Target, a response regulator transcription factor from Chloroflexota (possibly one domain of it): MGLRILFVEKDVTTADLLLPSLERKGYQVVVAQTQRQAMSRIRSGRPDLIVLDVTSFGAGGYKVSDAVRAKLDGVPAILLLEAGHAGLADTADAYMTPPFTSRKLLYRVRKLAEQLTSREIRAGSLIFDPDTRILHRGDTTSHLRPKEAALLVYFIENSGKVLSREQIIRAVWETEYFGDTRTLSVHVCWLRDKIEENPRAPILLRTVRGVGYRFEAPDT

Starting design, a 92-residue minibinder: SEDERLEKFVELATLFAQAMALAKKKGLDQEEIIEKFARDVAKLFGKDEEEVKKLAEEFGRKVLEAEETAKSEDEEDMRFVKGVQEFLKKLQ

Predicted starting complex, target first:
């Protein structure tokens, strides 16, 4: 399902014009006309992205923007600014100046959404958050140890490729010592316990005899 | 943390396997290798050295048997992994 967008605008003029286009693309949009209402909306459901029409609040617009964004640390924001004020957007992830069109807004939203999805790594039924090291495999949830997480990310980044043991050791253990593969073999075993439905008959992370490993998940 | 201890254990076990195989190949005494490994592991997990030494001896035998009898490097690695798992279970 689409991202949750908090649209903050005092007069709701731009939000009304753009809302149908955003909803047509599958975004869930919640509108707030004041700082207090924005805080109420945040309490009801944390947004993934903020659109703030600074122009609609006059001289107090940056104060409203700062207050809302301080409550939502880590949530990207698109600021709607007056022409000539673009230099003040250094603290925002994106900005727009007039004319405010659905085409421009959708482009900005899409670019920020791509950054949000890059936090989770997806491969088939696997959804992995590298910051928390929490792995979802369908309905199953597990926590990956640091080397298990690093291996999974490296394998997904190289999905479909046969990776030699030396390539993997260099990338994950950051060492030039390649004379012994047993450390890697232990960690691959432990990773399989978490990513495979049946670790003894792996289908995602397969051994390539005499060479190394290949990761491959459906619809990646 | 527990994650750090397990990673260190796998490093120690890998070095132990290398040292045991080399000592056998060169006809050198394996007892010092076993004792050092047991001491390091006992310190890492807060366990009695003599109890860990017995586990280390059993593990060392399995490592050398795999080196002699495994049909491939892949089979040797699989038997090493099983030995590590068994060692860790017995430490509990």
């Amino acid at each position: 399902m689409g991202l949750r967008i908090l649209f903050v605008e005092k007069d709701v003029t731009t939000a009304d014009l753009l809302l149908p286009s955003l909803e047509r693309k599958g975004y869930q949009v919640v509108v707030a006309q004041t700082q207090r209402q924005a805080m109420s909306r945040i309490r009801s459901g944390r947004p993934d992205l903020i659109v703030l029409d600074v122009t609609s609040f006059g001289a107090g617009g940056y104060k409203v923007s700062d207050a809302v964004r301080a409550k939502l640390d880590g949530v990207p924001a698109i600021l709607l600014l007056e022409a000539g004020h673009a230099g003040l957007a250094d603290t925002a992830d994106a900005y727009m100046t007039p004319p405010f069109t659905s085409r421009k807004l959708l482009y900005r939203v899409r670019k920020l959404a791509e950054q949000l999805t890059s936090r989770e790594i997806r491969a088939g039924s696997l959804i992995f958050d590298p910051d928390t090291r929490i792995l979802h495999r369908g309905d199953t949830t597990s926590h990956l140890r640091p080397k298990e997480a690093a291996l999974l990310v490296y394998f997904i980044e190289n999905s479909g490729k046969v990776l030699s043991r030396e390539q993997i050791i260099r990338a994950v253990w950051e060492t030039e010592y390649f004379g012994d593969t047993r450390t890697l073999s232990v960690h691959v075993c432990w990773l399989r316990d978490k990513i495979e439905e049946n670790p003894r008959a792996p289908i995602l992370l397969r051994t390539v005899r005499g060479v190394g490993y290949r990761f491959e998940a459906p619809d990646t | 943390s527990e994650d750090e201890r397990l990673e260190k254990f796998v490093e120690l076990a890998t070095l132990f396997a290398q040292a045991m195989a080399l000592a056998k190949k060169k006809g050198l005494d394996q007892e010092e290798i076993i004792e050092k490994f047991a001491r390091d592991v006992a310190k890492l997990f807060g366990k009695d050295e003599e109890e860990v030494k017995k586990l280390a001896e059993e593990f060392g035998r399995k490592v050398l048997e795999a080196e002699e009898t495994a049909k491939s490097e892949d089979e040797e690695d699989m038997r090493f992994v099983k030995g590590v798992q068994e060692f860790l279970k017995k430490l509990q």

The site centres on target helix residues R182, T183, S185, V186, H187, C189 and W190. Around them lie R133, R145, P146, K147, R165, W173, Y177, D180, R209 and G210. The binder meets this surface with helix 1 (positions 3 to 18) and helix 4 (74 to 85). All structures and binding verdicts here come from computation, not experiment.

The first mutant combines D3E, L6Y, V10Q and D74Q, and ranks far lower than the start. It has no reliable pose. In the start, binder D3 pairs with target R133 and R145, L6 rests on R145, V10 on T183, V186 and W190, and D74 pairs with R165. A polar glutamine may suit the largely nonpolar spot at position 10 poorly, but no substitution is isolated.

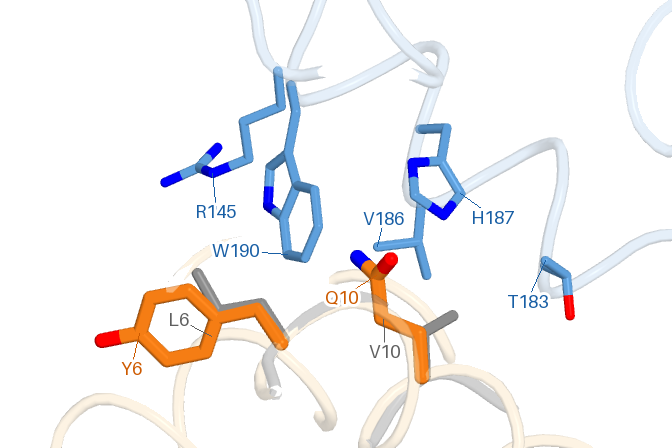
V10Q and L6Y laid onto the starting pose near target R145, T183, V186 and W190, with old side chains gray, new ones orange and target residues blue. These views use one predicted model apiece and draw its polar contacts as dashes; only those that persist from model to model count as bonds in the text.

With Q18R and Q85M, computed binding goes up, and both are kept. Binder Q18 hydrogen-bonds to target D180, whereas R18 reaches Y177. On helix 4, Q85 only grazes target C189, while M85 lies against C189 and W190, a natural setting for a flexible nonpolar chain. Either or both could supply the gain.

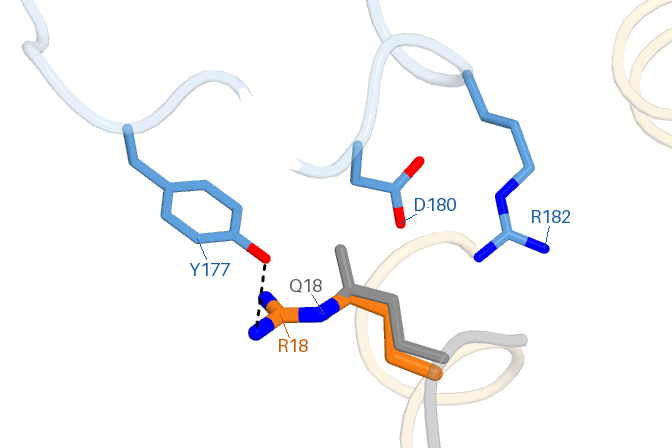
Q18R with target Y177, D180 and R182.

L6F is inferior by the score to the best design so far. The ring keeps the leucine's contact with target R145 and adds W190, so the contacts do not explain the decline.

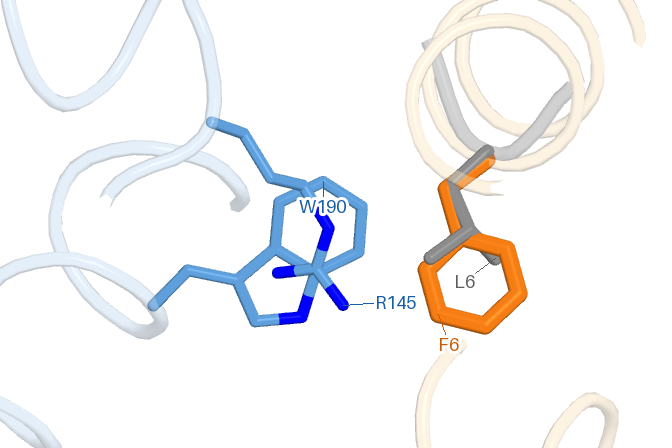
L6F with target R145 and W190.

D77E, on helix 4, leaves the ranking about level and is not kept. Both acids hydrogen-bond to target T181 and S185. The longer one adds a salt bridge to R165 but no longer packs against S185, perhaps an even trade.

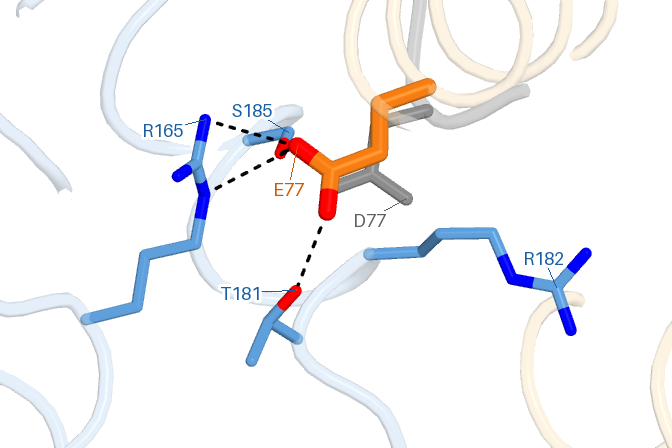
D77E with target R165, T181, R182 and S185.

T14I ranks higher and joins the best design so far. The threonine on helix 1 touches target D180 and hydrogen-bonds to T183. Isoleucine gives up that bond and fits against D180, R182 and T183, suggesting that covering the carbon parts of these polar residues is worth more. Elsewhere, binder E7 leaves K147 to hydrogen-bond with H187, D77 loses its bond to T181, and V84 eases off V186.

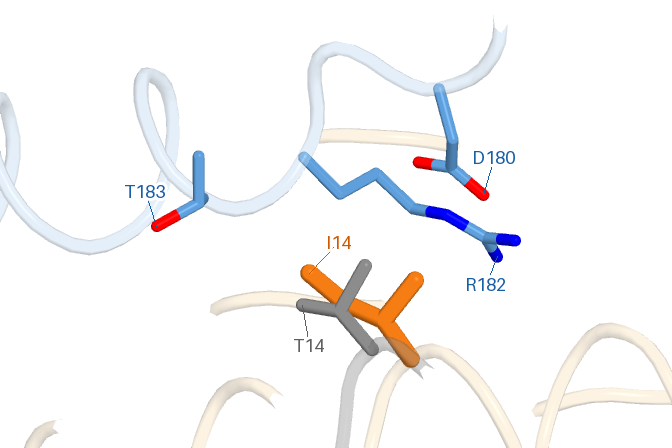
T14I with target D180, R182 and T183.

R18E with D74E is predicted to be very harmful. Position 18 loses its hydrogen bond to target Y177 and places a negative charge near D180. Binder E74 still touches R209 and bonds to the G210 backbone, but lacks the aspartate's salt bridge to R165. Repulsion from D180 is a plausible cause, though the two effects are not separated.

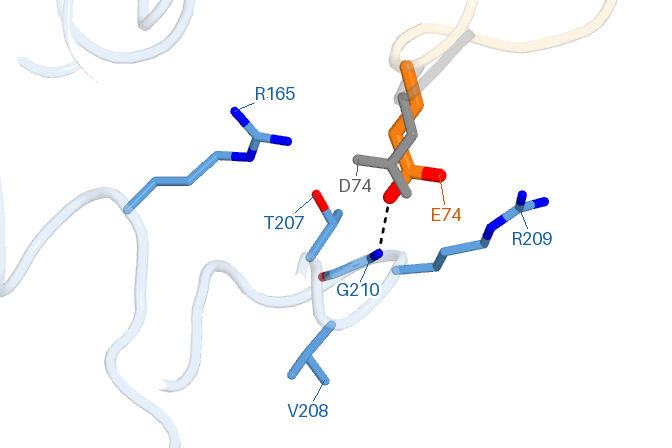
D74E with target R165, R209 and G210.

Computed binding goes down with D74Q and D77Q. By this stage both binder aspartates pair with target R165, and neutral glutamines cannot form those salt bridges. Q74 also loses the bond to G210, while Q77 bonds to T181 and S185 and touches R182. Binder R18 now pairs with D180 but comes near the like-charged R182. The result suggests that R165 wants an acidic partner.

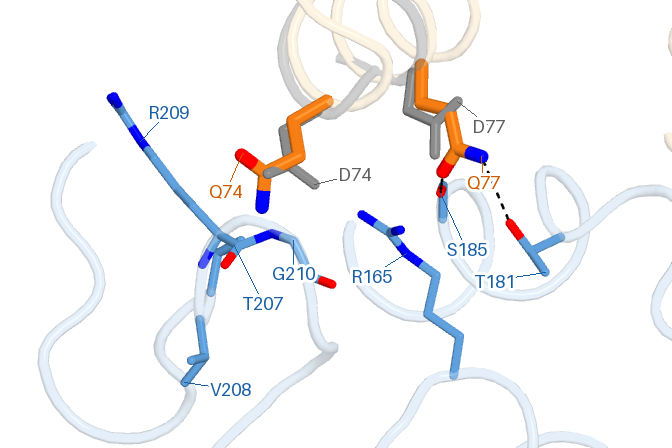
D77Q and D74Q with target R165, T181, S185, R209 and G210.

The mutant with A21N, K26E, K71A and M78D is superior by the score, and all four are carried forward. Positions 21 and 26 are in helix 1, 71 in a loop and 78 in helix 4. None touches the target consistently before or after, so direct contacts offer no explanation. The binder does become more negative, which might suit this arginine-rich site.

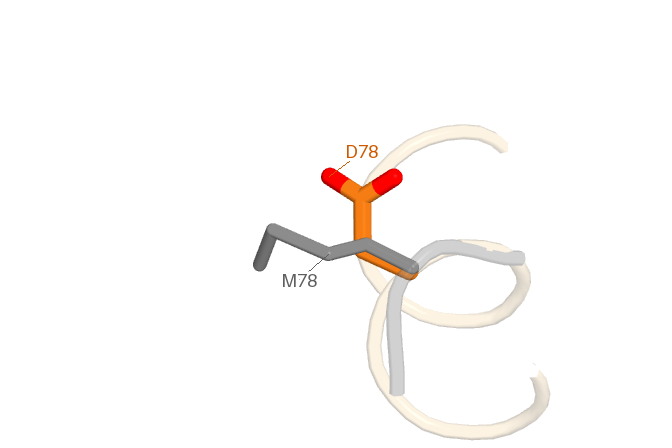
M78D, with no target residue near enough to draw.

R18H, F80N, M85Q and L88D together rank far lower. The model finds no dependable placement for this mutant. It replaces the binder arginine that bonds to target Y177, the ring lying on R182, the methionine covering V186, C189 and W190, and a leucine at the edge of W190. Making so much of helix 4 polar probably hurts, but the blame cannot be divided.

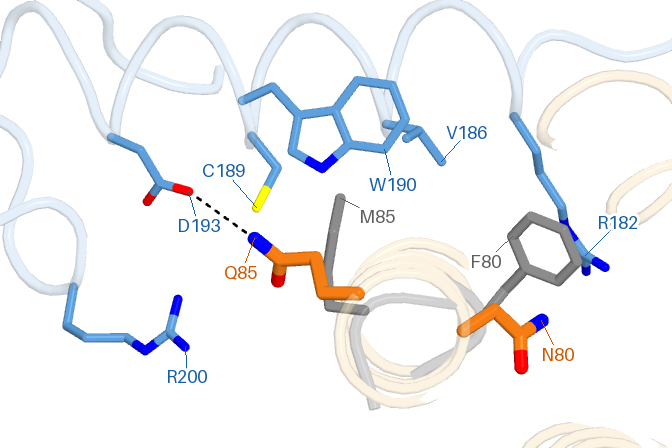
M85Q and F80N with target R182, V186, C189 and W190.

Combining S72T, D74S, F80A and V84S sends computed binding sharply down. Again the pose is uncertain. Binder S72, in a loop, has no lasting target contact and V84 only brushes V186, whereas D74 holds R209 and G210 and F80 covers R182. Those last two look the likelier losses.

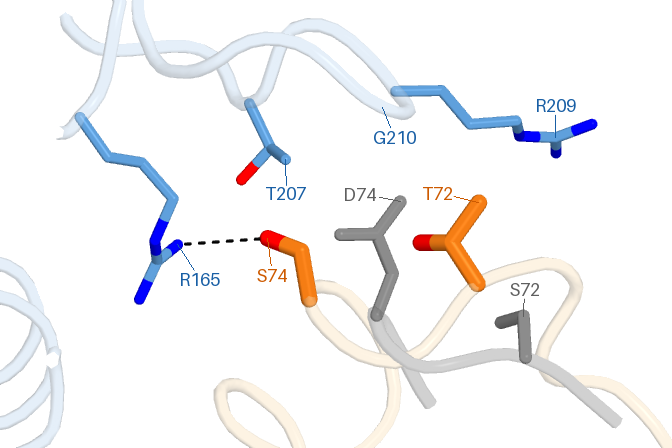
D74S and S72T with target R165, R209 and G210.

L6D with F80W is far inferior by the score. No clear pose emerges. Aspartate removes the leucine's nonpolar contact with target R145, and tryptophan brings a bulkier ring to the position facing R182. This pair cannot show whether tryptophan alone would fit.

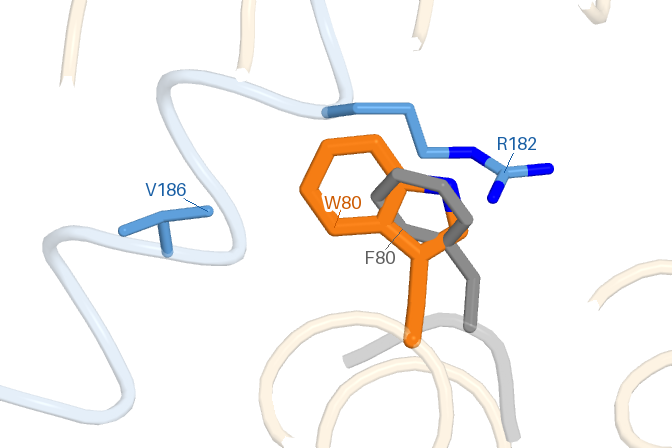
F80W with target R182 and V186.

V10I is predicted to be harmless, with no clear gain, and valine stays. Both branched side chains sit against target T183, V186 and W190, so this spot seems to accept an extra carbon without rewarding it.

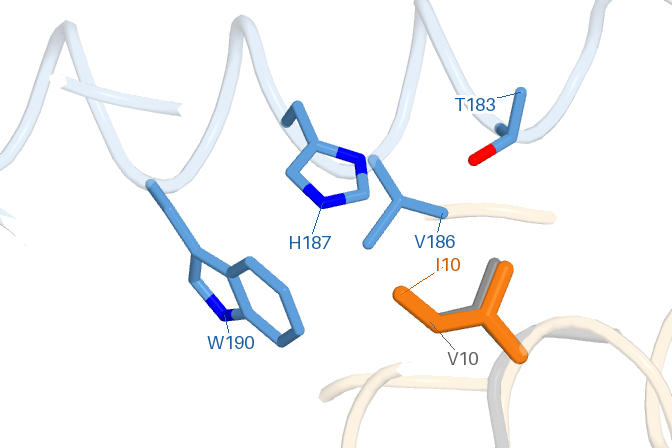
V10I with target T183, V186, H187 and W190.

L6E ranks far lower. An acid beside target R145 might look like a ready salt bridge, yet this substitution alone leaves the binder without a trustworthy pose. Leucine probably works by packing against the arginine's carbon chain, and may also support the binder's fold. Since phenylalanine also ranks lower here, shape seems to count as well as nonpolar character.

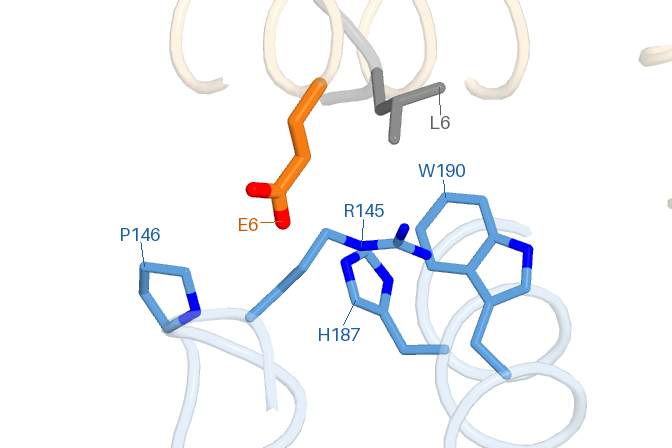
L6E with target R145, P146, H187 and W190.

A71P makes little difference to computed binding and is not adopted. Neither residue in this binder loop keeps contact with the target, and the loop appears to tolerate the stiffer proline.

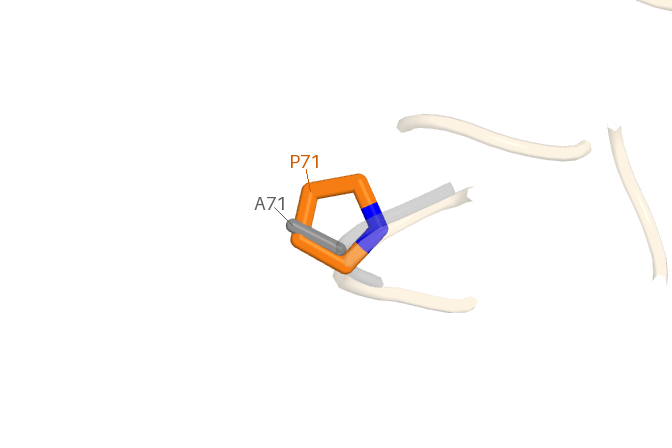
A71P, with no target residue within drawing range.

V84S ranks about the same, so valine remains. Both side chains only skim target V186. Elsewhere, binder D77 swaps its salt bridge with R165 for contact with R182, and M85 slips off C189. V84S alone is therefore unlikely to explain the steep fall of the earlier mutant that included it.

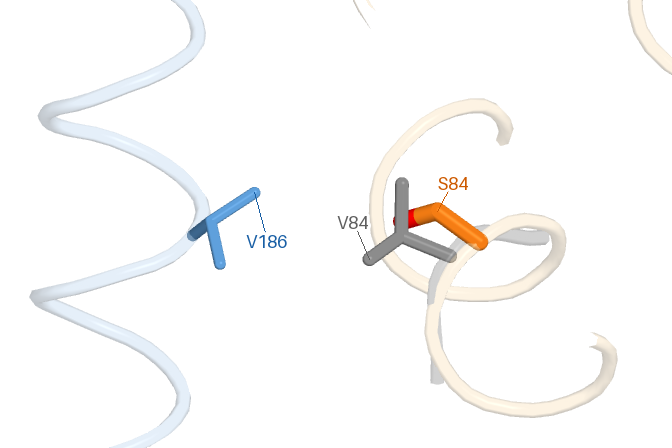
V84S with target V186.

A17D with R18K is predicted to be strongly harmful. The binder adopts a different pose. A17 lies at the fringe of target R182, but D17 ends up against W190, and K18 retains none of the arginine's contacts with Y177 and D180. Keeping a positive charge at position 18 is not enough in this pair, though the new aspartate could be what shifts the binder.

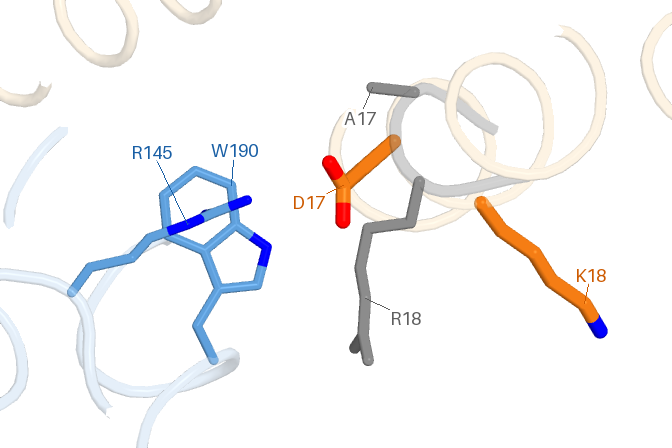
R18K and A17D near target R145 and W190, with the old binder laid onto the new pose.

With I14A, computed binding goes down. Alanine scarcely reaches target D180, R182 and T183, which isoleucine covers. Binder E7 returns from H187 to K147, and V84 settles back on V186. Together with T14I, this suggests that position 14 benefits from nonpolar bulk.

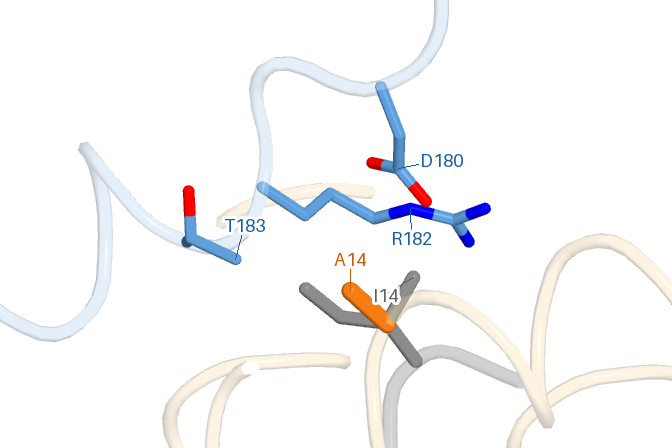
I14A with target D180, R182 and T183.

The best design overall carries T14I, Q18R, A21N, K26E, K71A, M78D and Q85M. It ranks far higher than the start and has a confidently predicted interface.

Final design: SEDERLEKFVELAILFARAMNLAKKEGLDQEEIIEKFARDVAKLFGKDEEEVKKLAEEFGRKVLEAEETAASEDEEDDRFVKGVMEFLKKLQ

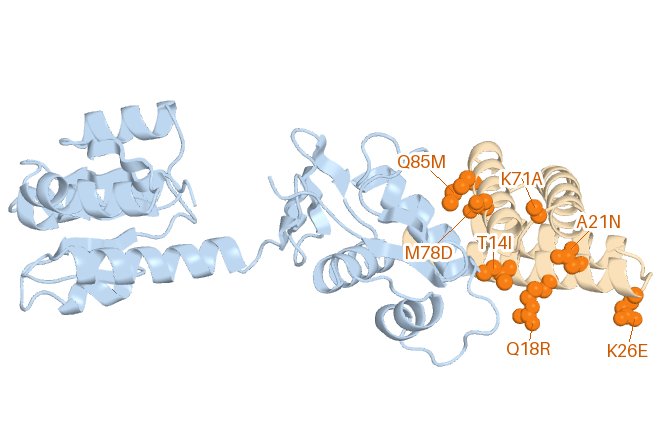
The final complex, with the target pale blue, the binder pale orange and side chains that differ from the start as orange spheres.

The predictions favor a binder with a nonpolar face across the target's 182–190 stretch. On helix 1, that means isoleucine at 14 against D180, R182 and T183, valine or isoleucine at 10 against T183, V186 and W190, and leucine at 6 along R145. On helix 4, the best design places F80 on R182, with V81 and M85 over V186 and C189 and M85 also reaching W190. V81 is never varied, and the case for F80 and M85 rests on combined substitutions.

Around that face, the predictions favor arginine at binder position 18 near target Y177 and D180, aspartate at 74 by R209 and G210, and either acid at 77 near R165 and S185, although support for 18 and 74 also comes only from combinations. Positions 71 and 84 tolerate the changes tried singly. The choices to avoid are glutamate or phenylalanine at 6, alanine at 14, neutralizing both 74 and 77, and probably an acid facing D180 or several polar replacements on the packing face of helix 4.